Side-chain replacements in a minibinder against ribonuclease VapC

An arginine projecting from a helix is the most distinctive residue of this site on the bacterial ribonuclease VapC. Together with another arginine and a lysine, it forms a positively charged ridge beside a hydrophobic patch. All structures and binding changes here are computed, and none has been checked by experiment.

Target sequence: MMTNCLIDTSSWIEALRADGDPKVRSRVSALMNEGKACLCDMVLLELWNGARGDREKKGLKRLEQGLLLLNTDNDVWDMAKELALTCRSKGVTVPTTDLLVFACAARHRVDIEHSDEHFELIRQAIK

Starting binder, 64 residues: SKEREEKKKEVVESIQKLKDMFDSGDDDDDKIDEIADKLEDAAAVALDVNPKFFVAFVLLLLAQ

Predicted starting complex, target first:
């Protein structure tokens, strides 16, 4: 069974910047071409918040068309709160936005494509 | 195929039109959308890529 993959904001940004890491761009491109790429509410919000003008917003509107949007429901919020408690108990400090993205991926049983080491810190904390 | 090669030319032409509009400061949304739709249709035939991602990629790169 092919697993869908939630692409975090960090990898969207890296894949779309002109001087970004070509390995990240290749991974994101492959996920898109294979129909595996997903968004969540938090990633979408972050992309829109970073858009500087109408040209970038037009590109973002086209990007979000056709992608599966993973809903941030109450179960995702509950899981994110549990993750925050676990990370704190292990002395791990990560942005709350990364906790929410991780929880959404876990709740919907998808992988995460990221260019942000915080996700690996979360992953280690919950082992 | 001849259709695939013709669509590759359309991809290049559409990107150049978008670049020219962006370089000149032309922000005609309807015209940009028209060219972007044509680019998407051409890319779907000409390239082994997700055409919506490709168009978004082009627009975001040109916006830089």
């Amino acid at each position: 069974m092919m697993t869908n993959c939630l692409i975090d904001t960090s990898s969207w940004i890296e894949a779309l910047r002109a001087d970004g890491d070509p390995k990240v761009r290749s991974r994101v491109s492959a996920l898109m071409n294979e129909g595996k790429a997903c968004l969540c509410d938090m990633v979408l919000l972050e992309l829109w918040n970073g858009a500087r003008g109408d040209r970038e917003k037009k590109g973002l509107k086209r990007l979000e068309q056709g992608l599966l949007l993973l809903n941030t429901d109450n179960d995702v919020w509950d899981m994110a709160k549990e993750l925050a408690l676990t990370c704190r108990s292990k002395g791990v400090t990560v942005p709350t936005t990364d906790l929410l993205v991780f929880a959404c991926a876990a709740r919907h049983r998808v992988d995460i494509e990221h260019s942000d080491e915080h996700f690996e810190l979360i992953r280690q904390a919950i082992k | 195929s001849k259709e695939r090669e013709e669509k590759k030319k359309e991809v290049v032409e559409s990107i150049q039109k978008l670049k020219d509009m962006f370089d000149s400061g032309d922000d005609d949304d309807d015209k940009i959308d028209e060219i972007a739709d044509k680019l998407e249709d051409a890319a779907a035939v000409a390239l082994d890529v997700n055409p919506k991602f490709f168009v978004a990629f082009v627009l975001l790169l040109l916006a830089q």

That arginine is target R62, which starts out in salt bridges with D33, D37 and E40 on the binder's second helix. Target R55 and K58 complete the ridge, while the binder's third helix lies across target L16, M32 and L63. Each design is built on the current lead, initially the starting binder, and replacements always refer to binder residues.

Design 1 is F53Y/L60A, both in helix 3. F53 rests on target W12, L16, V28, S29 and M32, and binder L60 on target L16, E56 and G59. This variant may well bind far less tightly than the current lead. No reliable complex emerges. Shortening the leucine could leave a cavity and the tyrosine hydroxyl could be hard to bury, but their effects cannot be separated.

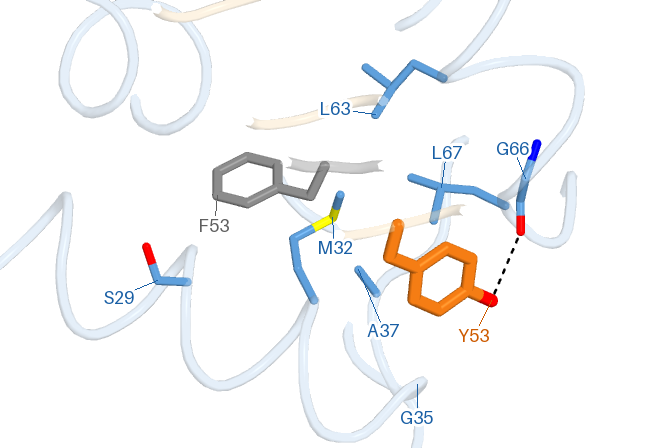
F53Y, with the old side chain gray, the new one orange and target residues, including M32, L63 and L67, blue. Dashes in these pictures mark polar contacts in a single prediction; the text follows the consensus of the predictions, so the two can differ.

Design 2, D37A, replaces a helix 2 aspartate paired with target R62. Prediction places it below the current lead, with an uncertain binding position. Alanine cannot form the salt bridge, and the neighbouring acids apparently do not make up for it.

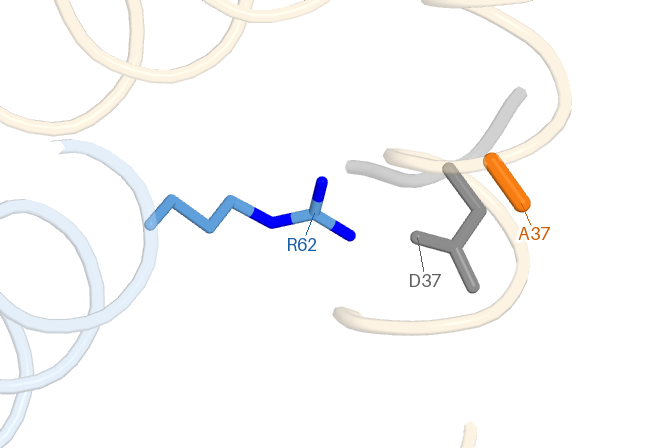
D37A beside target R62.

Design 3, D27E, lengthens a loop acid that pairs with target R55. Relative to the current lead, the modelled association is about the same, so D27 stays. Glutamate keeps the salt bridge, suggesting that the long, flexible arginine can accommodate either reach.

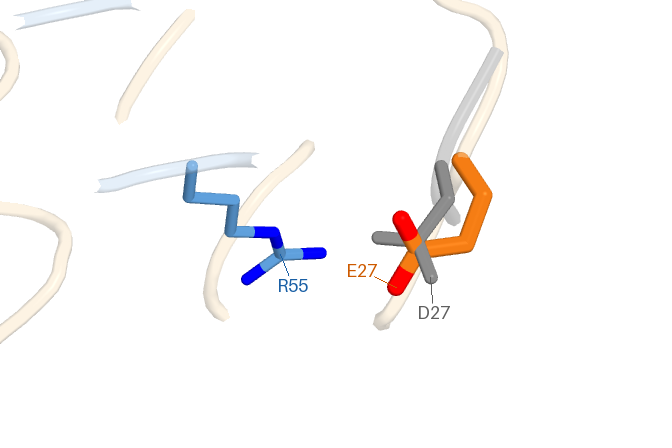
D27E beside target R55.

Design 4 is F22L/D33H. F22 in helix 1 lies against target R55 and hydrogen-bonds to it through the backbone, while D33 bridges target K58 and R62. The variant should bind less tightly than the current lead. It has no dependable placement, and either the lost ring or the lost charge could be responsible.

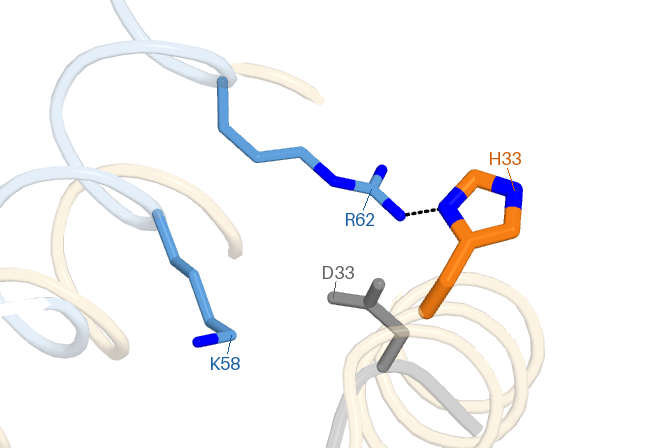
D33H with target K58 and R62.

Design 5, L59Y, changes a helix 3 leucine lying on target K58 and G59. Against the current lead, it is predicted to be a poorer binder. Its contacts are unresolved, but a bulky ring may fit badly where the helices approach closely over a glycine.

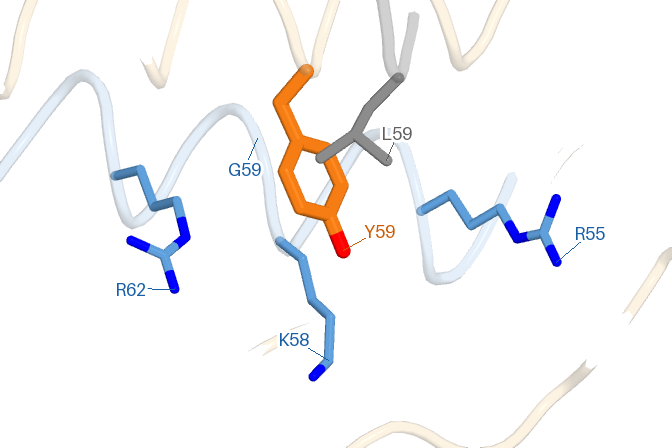
L59Y with target R55, K58, G59 and R62.

Design 6, P51A, replaces a proline at the start of helix 3 that has no steady target contact. Computed affinity increases, making this the current lead. A51 also stays off the target, but binder F53, L60 and L61 gain contacts with target L67, L60 and L16, respectively. Binder N50 lets go of target M32 and N33, and binder D33 loses a backbone hydrogen bond to target R62. Removing proline's backbone restriction may let the helix settle differently on the hydrophobic patch.

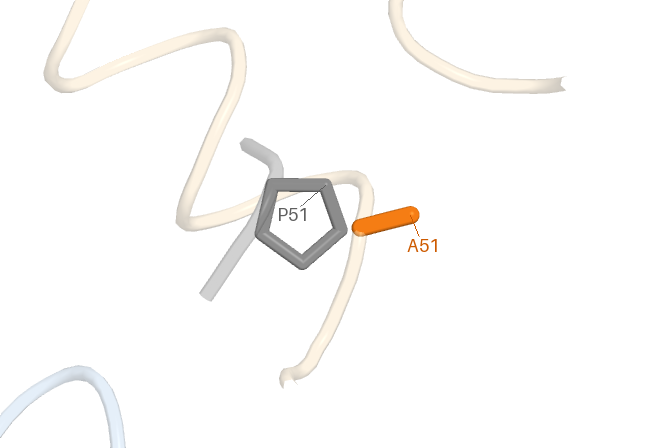
P51A, with no target residue close enough to draw.

Design 7, L61Q, puts an amide where a helix 3 leucine touches target L16. Taken alone, it may well bind as tightly as the current lead, and it is not kept. Q61 only grazes that residue, and binder F53 loses target L67, so the packing at position 61 seems to contribute little.

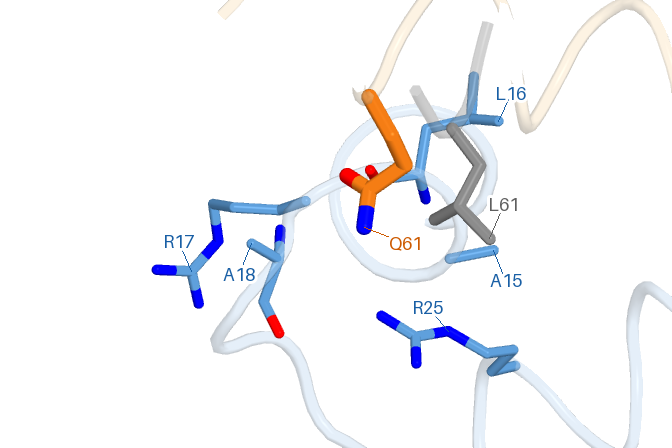
L61Q near target L16, A18 and R25.

Design 8 is F57L/Q64L. F57 in helix 3 covers target L16 and M32, while the terminal Q64 touches target L16 and R17 and hydrogen-bonds to the L16 backbone. The calculation puts the pair far below the current lead, without a trustworthy complex. Reduced hydrophobic coverage, the missing amide or both could explain this.

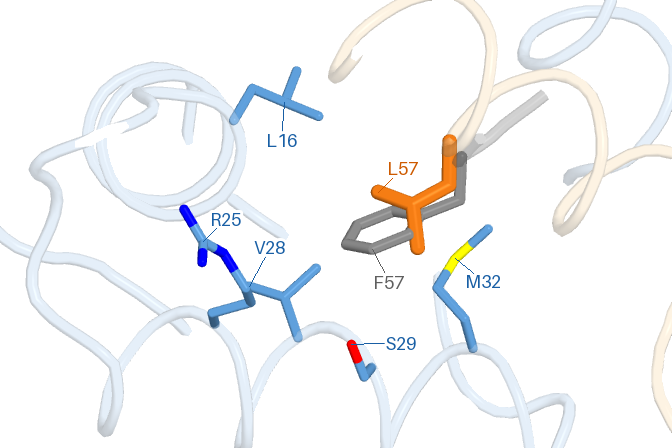
F57L among target L16, V28 and M32.

Design 9, Q16K, adds a positive charge at a helix 1 position with no lasting target contact. The predicted association is essentially unaltered, and the current lead stands. The lysine finds no partner either, and a new hydrogen bond from binder Q64 to the backbone of target A18 brings no evident benefit.

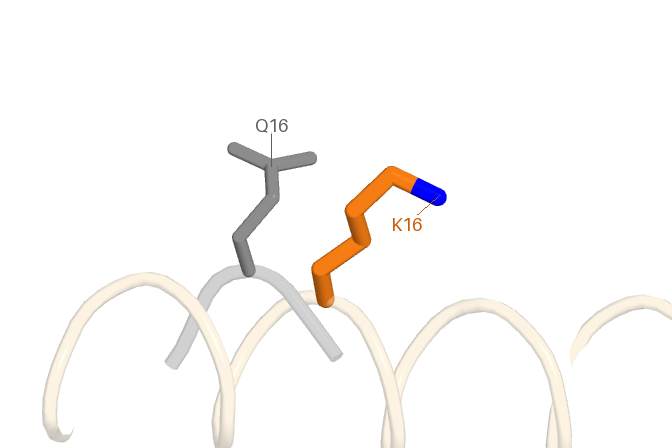
Q16K, with no target residue in drawing range.

Design 10, A56N, changes a helix 3 alanine tucked against target R62 and L63. It should bind far less tightly than the current lead. No convincing binding position is found, probably because a larger, polar group is forced into a snug space with no way to satisfy its hydrogen bonds.

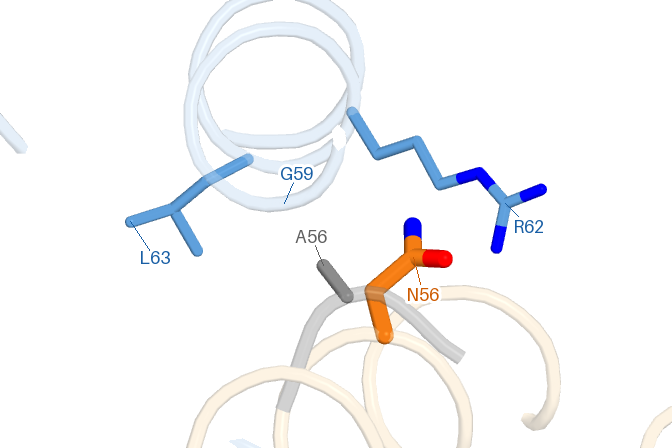
A56N against target G59, R62 and L63.

Design 11, F22V, replaces the helix 1 ring that lies along target R55. It is predicted to make a poorer binder than the current lead. The new contacts are uncertain, but short, branched valine probably cannot support the arginine as a flat ring does, and it is also less suited to a helix.

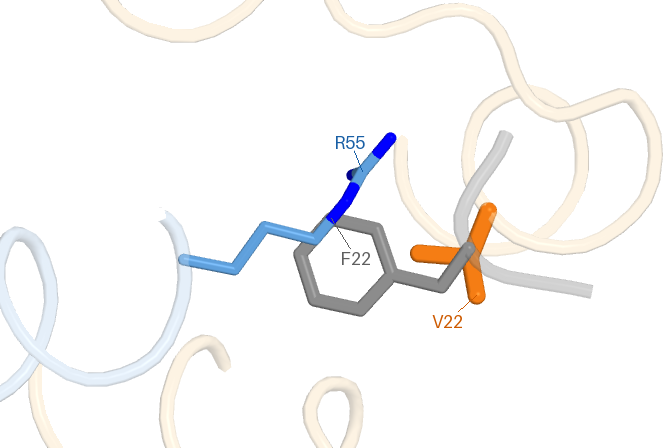
F22V beside target R55.

Design 12, A56V, returns to the alanine facing target R62 and L63. Expected affinity decreases from that of the current lead. Valine still touches both residues, but the three packing contacts gained with P51A disappear, and binder N50 returns to target M32 and N33. Even nonpolar bulk here seems to shift helix 3 out of its better seating.

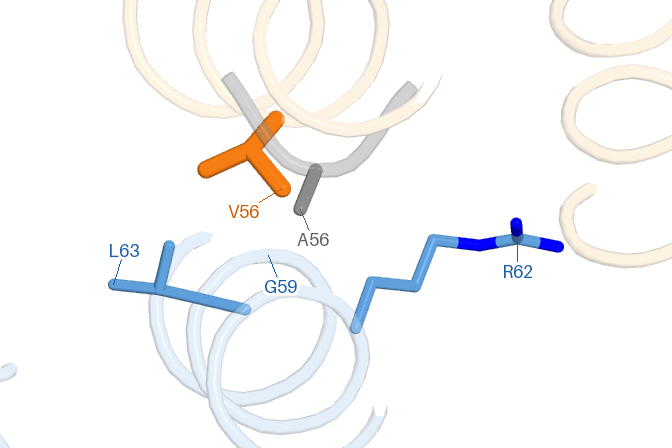
A56V against target G59, R62 and L63.

Design 13 is F53L/A56N. F53 now touches target M32, G66 and L67, and A56 still meets target R62 and L63. The variant may well bind far less tightly than the current lead, and its placement is unclear. A56N alone produces a large drop, so this says little about leucine at position 53.

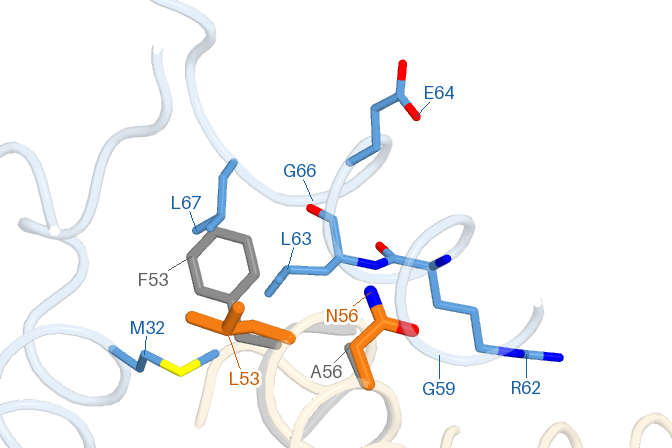
F53L/A56N laid onto the earlier design's pose, near target M32, R62, L63 and L67.

Design 14, D27P, replaces the loop aspartate paired with target R55. Modelling places it below the current lead and gives no settled complex. Unlike glutamate, proline both removes the charge and constrains the loop, and either could matter.

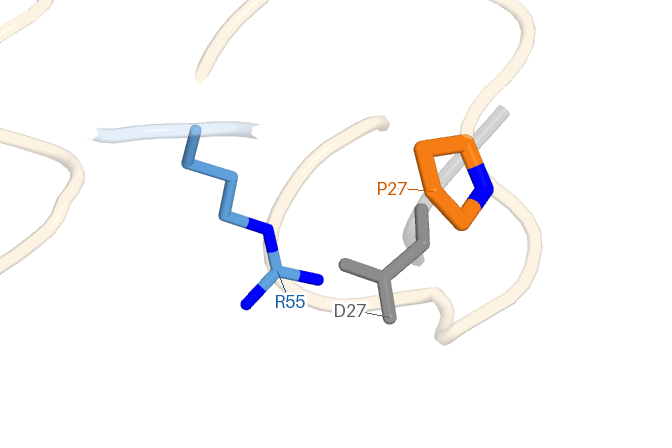
D27P beside target R55.

Design 15 is E40D/L61F. E40 in helix 2 pairs with target R62, and L61 contacts target L16. Relative to the current lead, the predicted association weakens. With no reliable structure, the cause stays open: the shorter acid may fall short of the arginine, or the ring may crowd the edge of the patch.

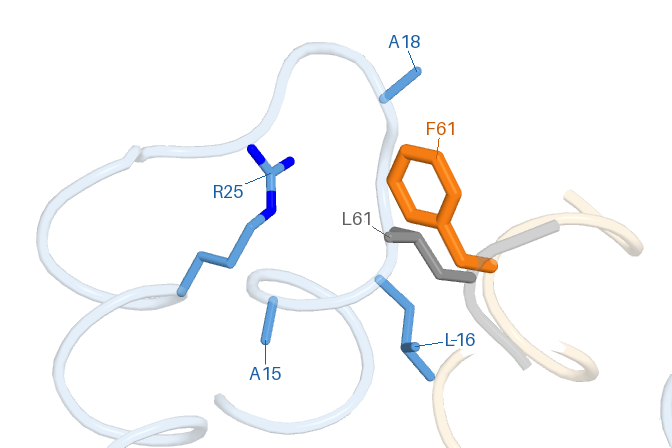
L61F near target A15, L16, A18 and R25.

Design 16 is D29E/F53Y. D29 in helix 2 forms a salt bridge with target K58, and F53 sits on target M32, G66 and L67. The variant should bind less tightly than the current lead. Its contacts cannot be assigned. Both designs containing F53Y fare poorly, which casts suspicion on tyrosine, but neither isolates it.

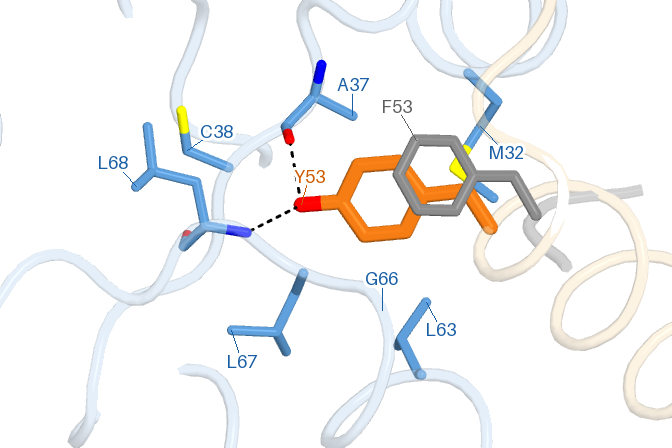
F53Y among target M32, A37, G66 and L67.

Design 17 is M21R/K31E. M21 in helix 1 hydrogen-bonds through its backbone to target R55, while K31 in helix 2 has no steady target partner. The pair is predicted to give a better binder and becomes the current lead. R21 merely brushes target R55, and E31 makes no lasting contact. Binder N50 gains a hydrogen bond to the backbone of target G66, and binder K52 reaches target Q65. However, binder Q64 loses its hydrogen bond to target L16, and binder D29 nears the like-charged target D54. These contacts do not clearly explain the gain. A more acidic helix 2 may suit the basic ridge, though neither replacement is tested alone.

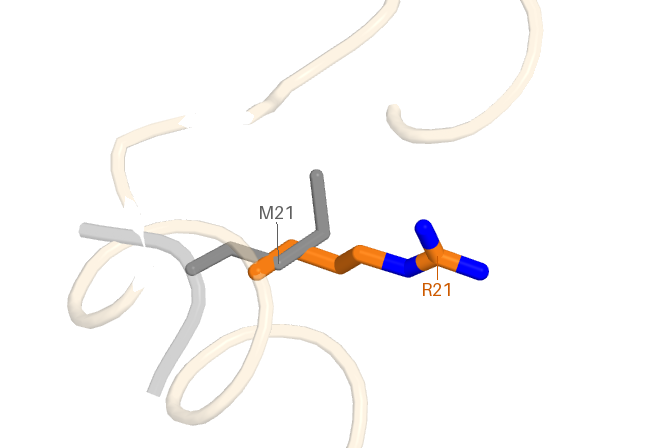
M21R, with no target residue near enough to show.

Design 18 is K52R/A56L, both in helix 3. K52 leans on target Q65 and G66, and A56 on target R62 and L63. Computed affinity falls far below that of the current lead, and no clear binding mode remains. Crowding by leucine would fit the other results at position 56, although K52R may contribute.

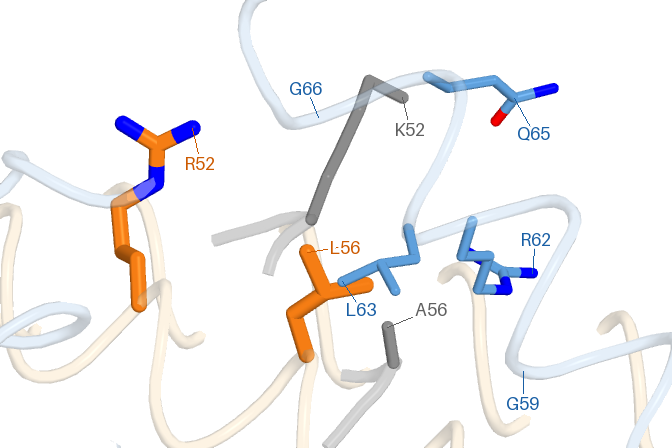
K52R/A56L laid onto the earlier design's pose, with target R62, L63, Q65 and G66.

Design 19, F53Q, replaces a ring now contacting target W12, M32, A37, L63 and L67. Taken alone, it is predicted to bind far more tightly than the current lead, and it is kept. Q53 rests against target M32, G35 and L67 and hydrogen-bonds to the backbones of target A37 and G66. Binder N50 trades its bond to target G66 for a backbone pairing with target N33, binder D33 regains a salt bridge with target R62, and binder D29 is no longer close to target D54. Glutamine probably suits this rim of the patch because its stem can pack while its amide satisfies backbone groups that phenylalanine cannot.

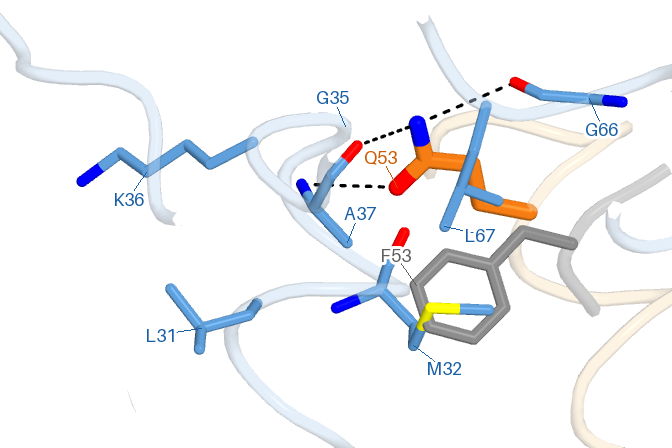
F53Q among target M32, G35, A37, G66 and L67.

The best design overall is design 19, which carries M21R/K31E/P51A/F53Q and is predicted to bind far better than the starting binder.

Final sequence: SKEREEKKKEVVESIQKLKDRFDSGDDDDDEIDEIADKLEDAAAVALDVNAKQFVAFVLLLLAQ

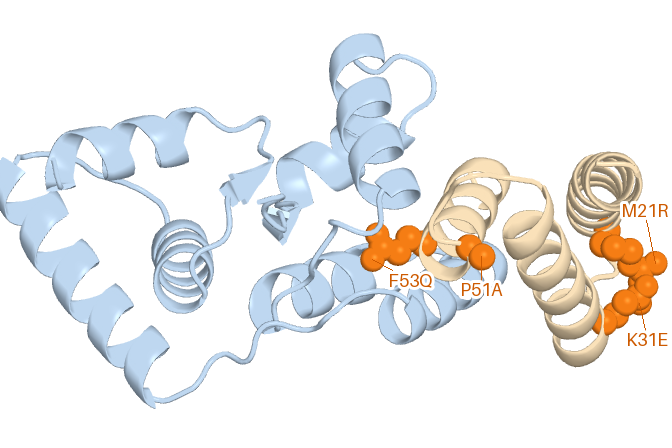
The whole final complex, with the target pale blue, the binder pale orange and side chains that differ from the start as orange spheres.

The predictions favor a binder that meets the basic ridge with acids: D29 and D33 for target K58, and D33, D37 and E40 for target R62. Near target R55, they prefer phenylalanine to valine at binder position 22, and either acid to proline at 27, although that salt bridge is absent from the final model. The R21/E31 pair is also favored, for reasons that remain unclear.

Along helix 3, they favor alanine over proline at 51, a glutamine at 53 that reaches the target backbone, and a small alanine at 56. Binder F57 and L60 cover the hydrophobic patch, though each is changed only alongside another replacement, while position 61 tolerates glutamine. The changes to avoid are added bulk at 56, especially polar bulk, tyrosine at 59, and removal of the acid at 37 that faces target R62.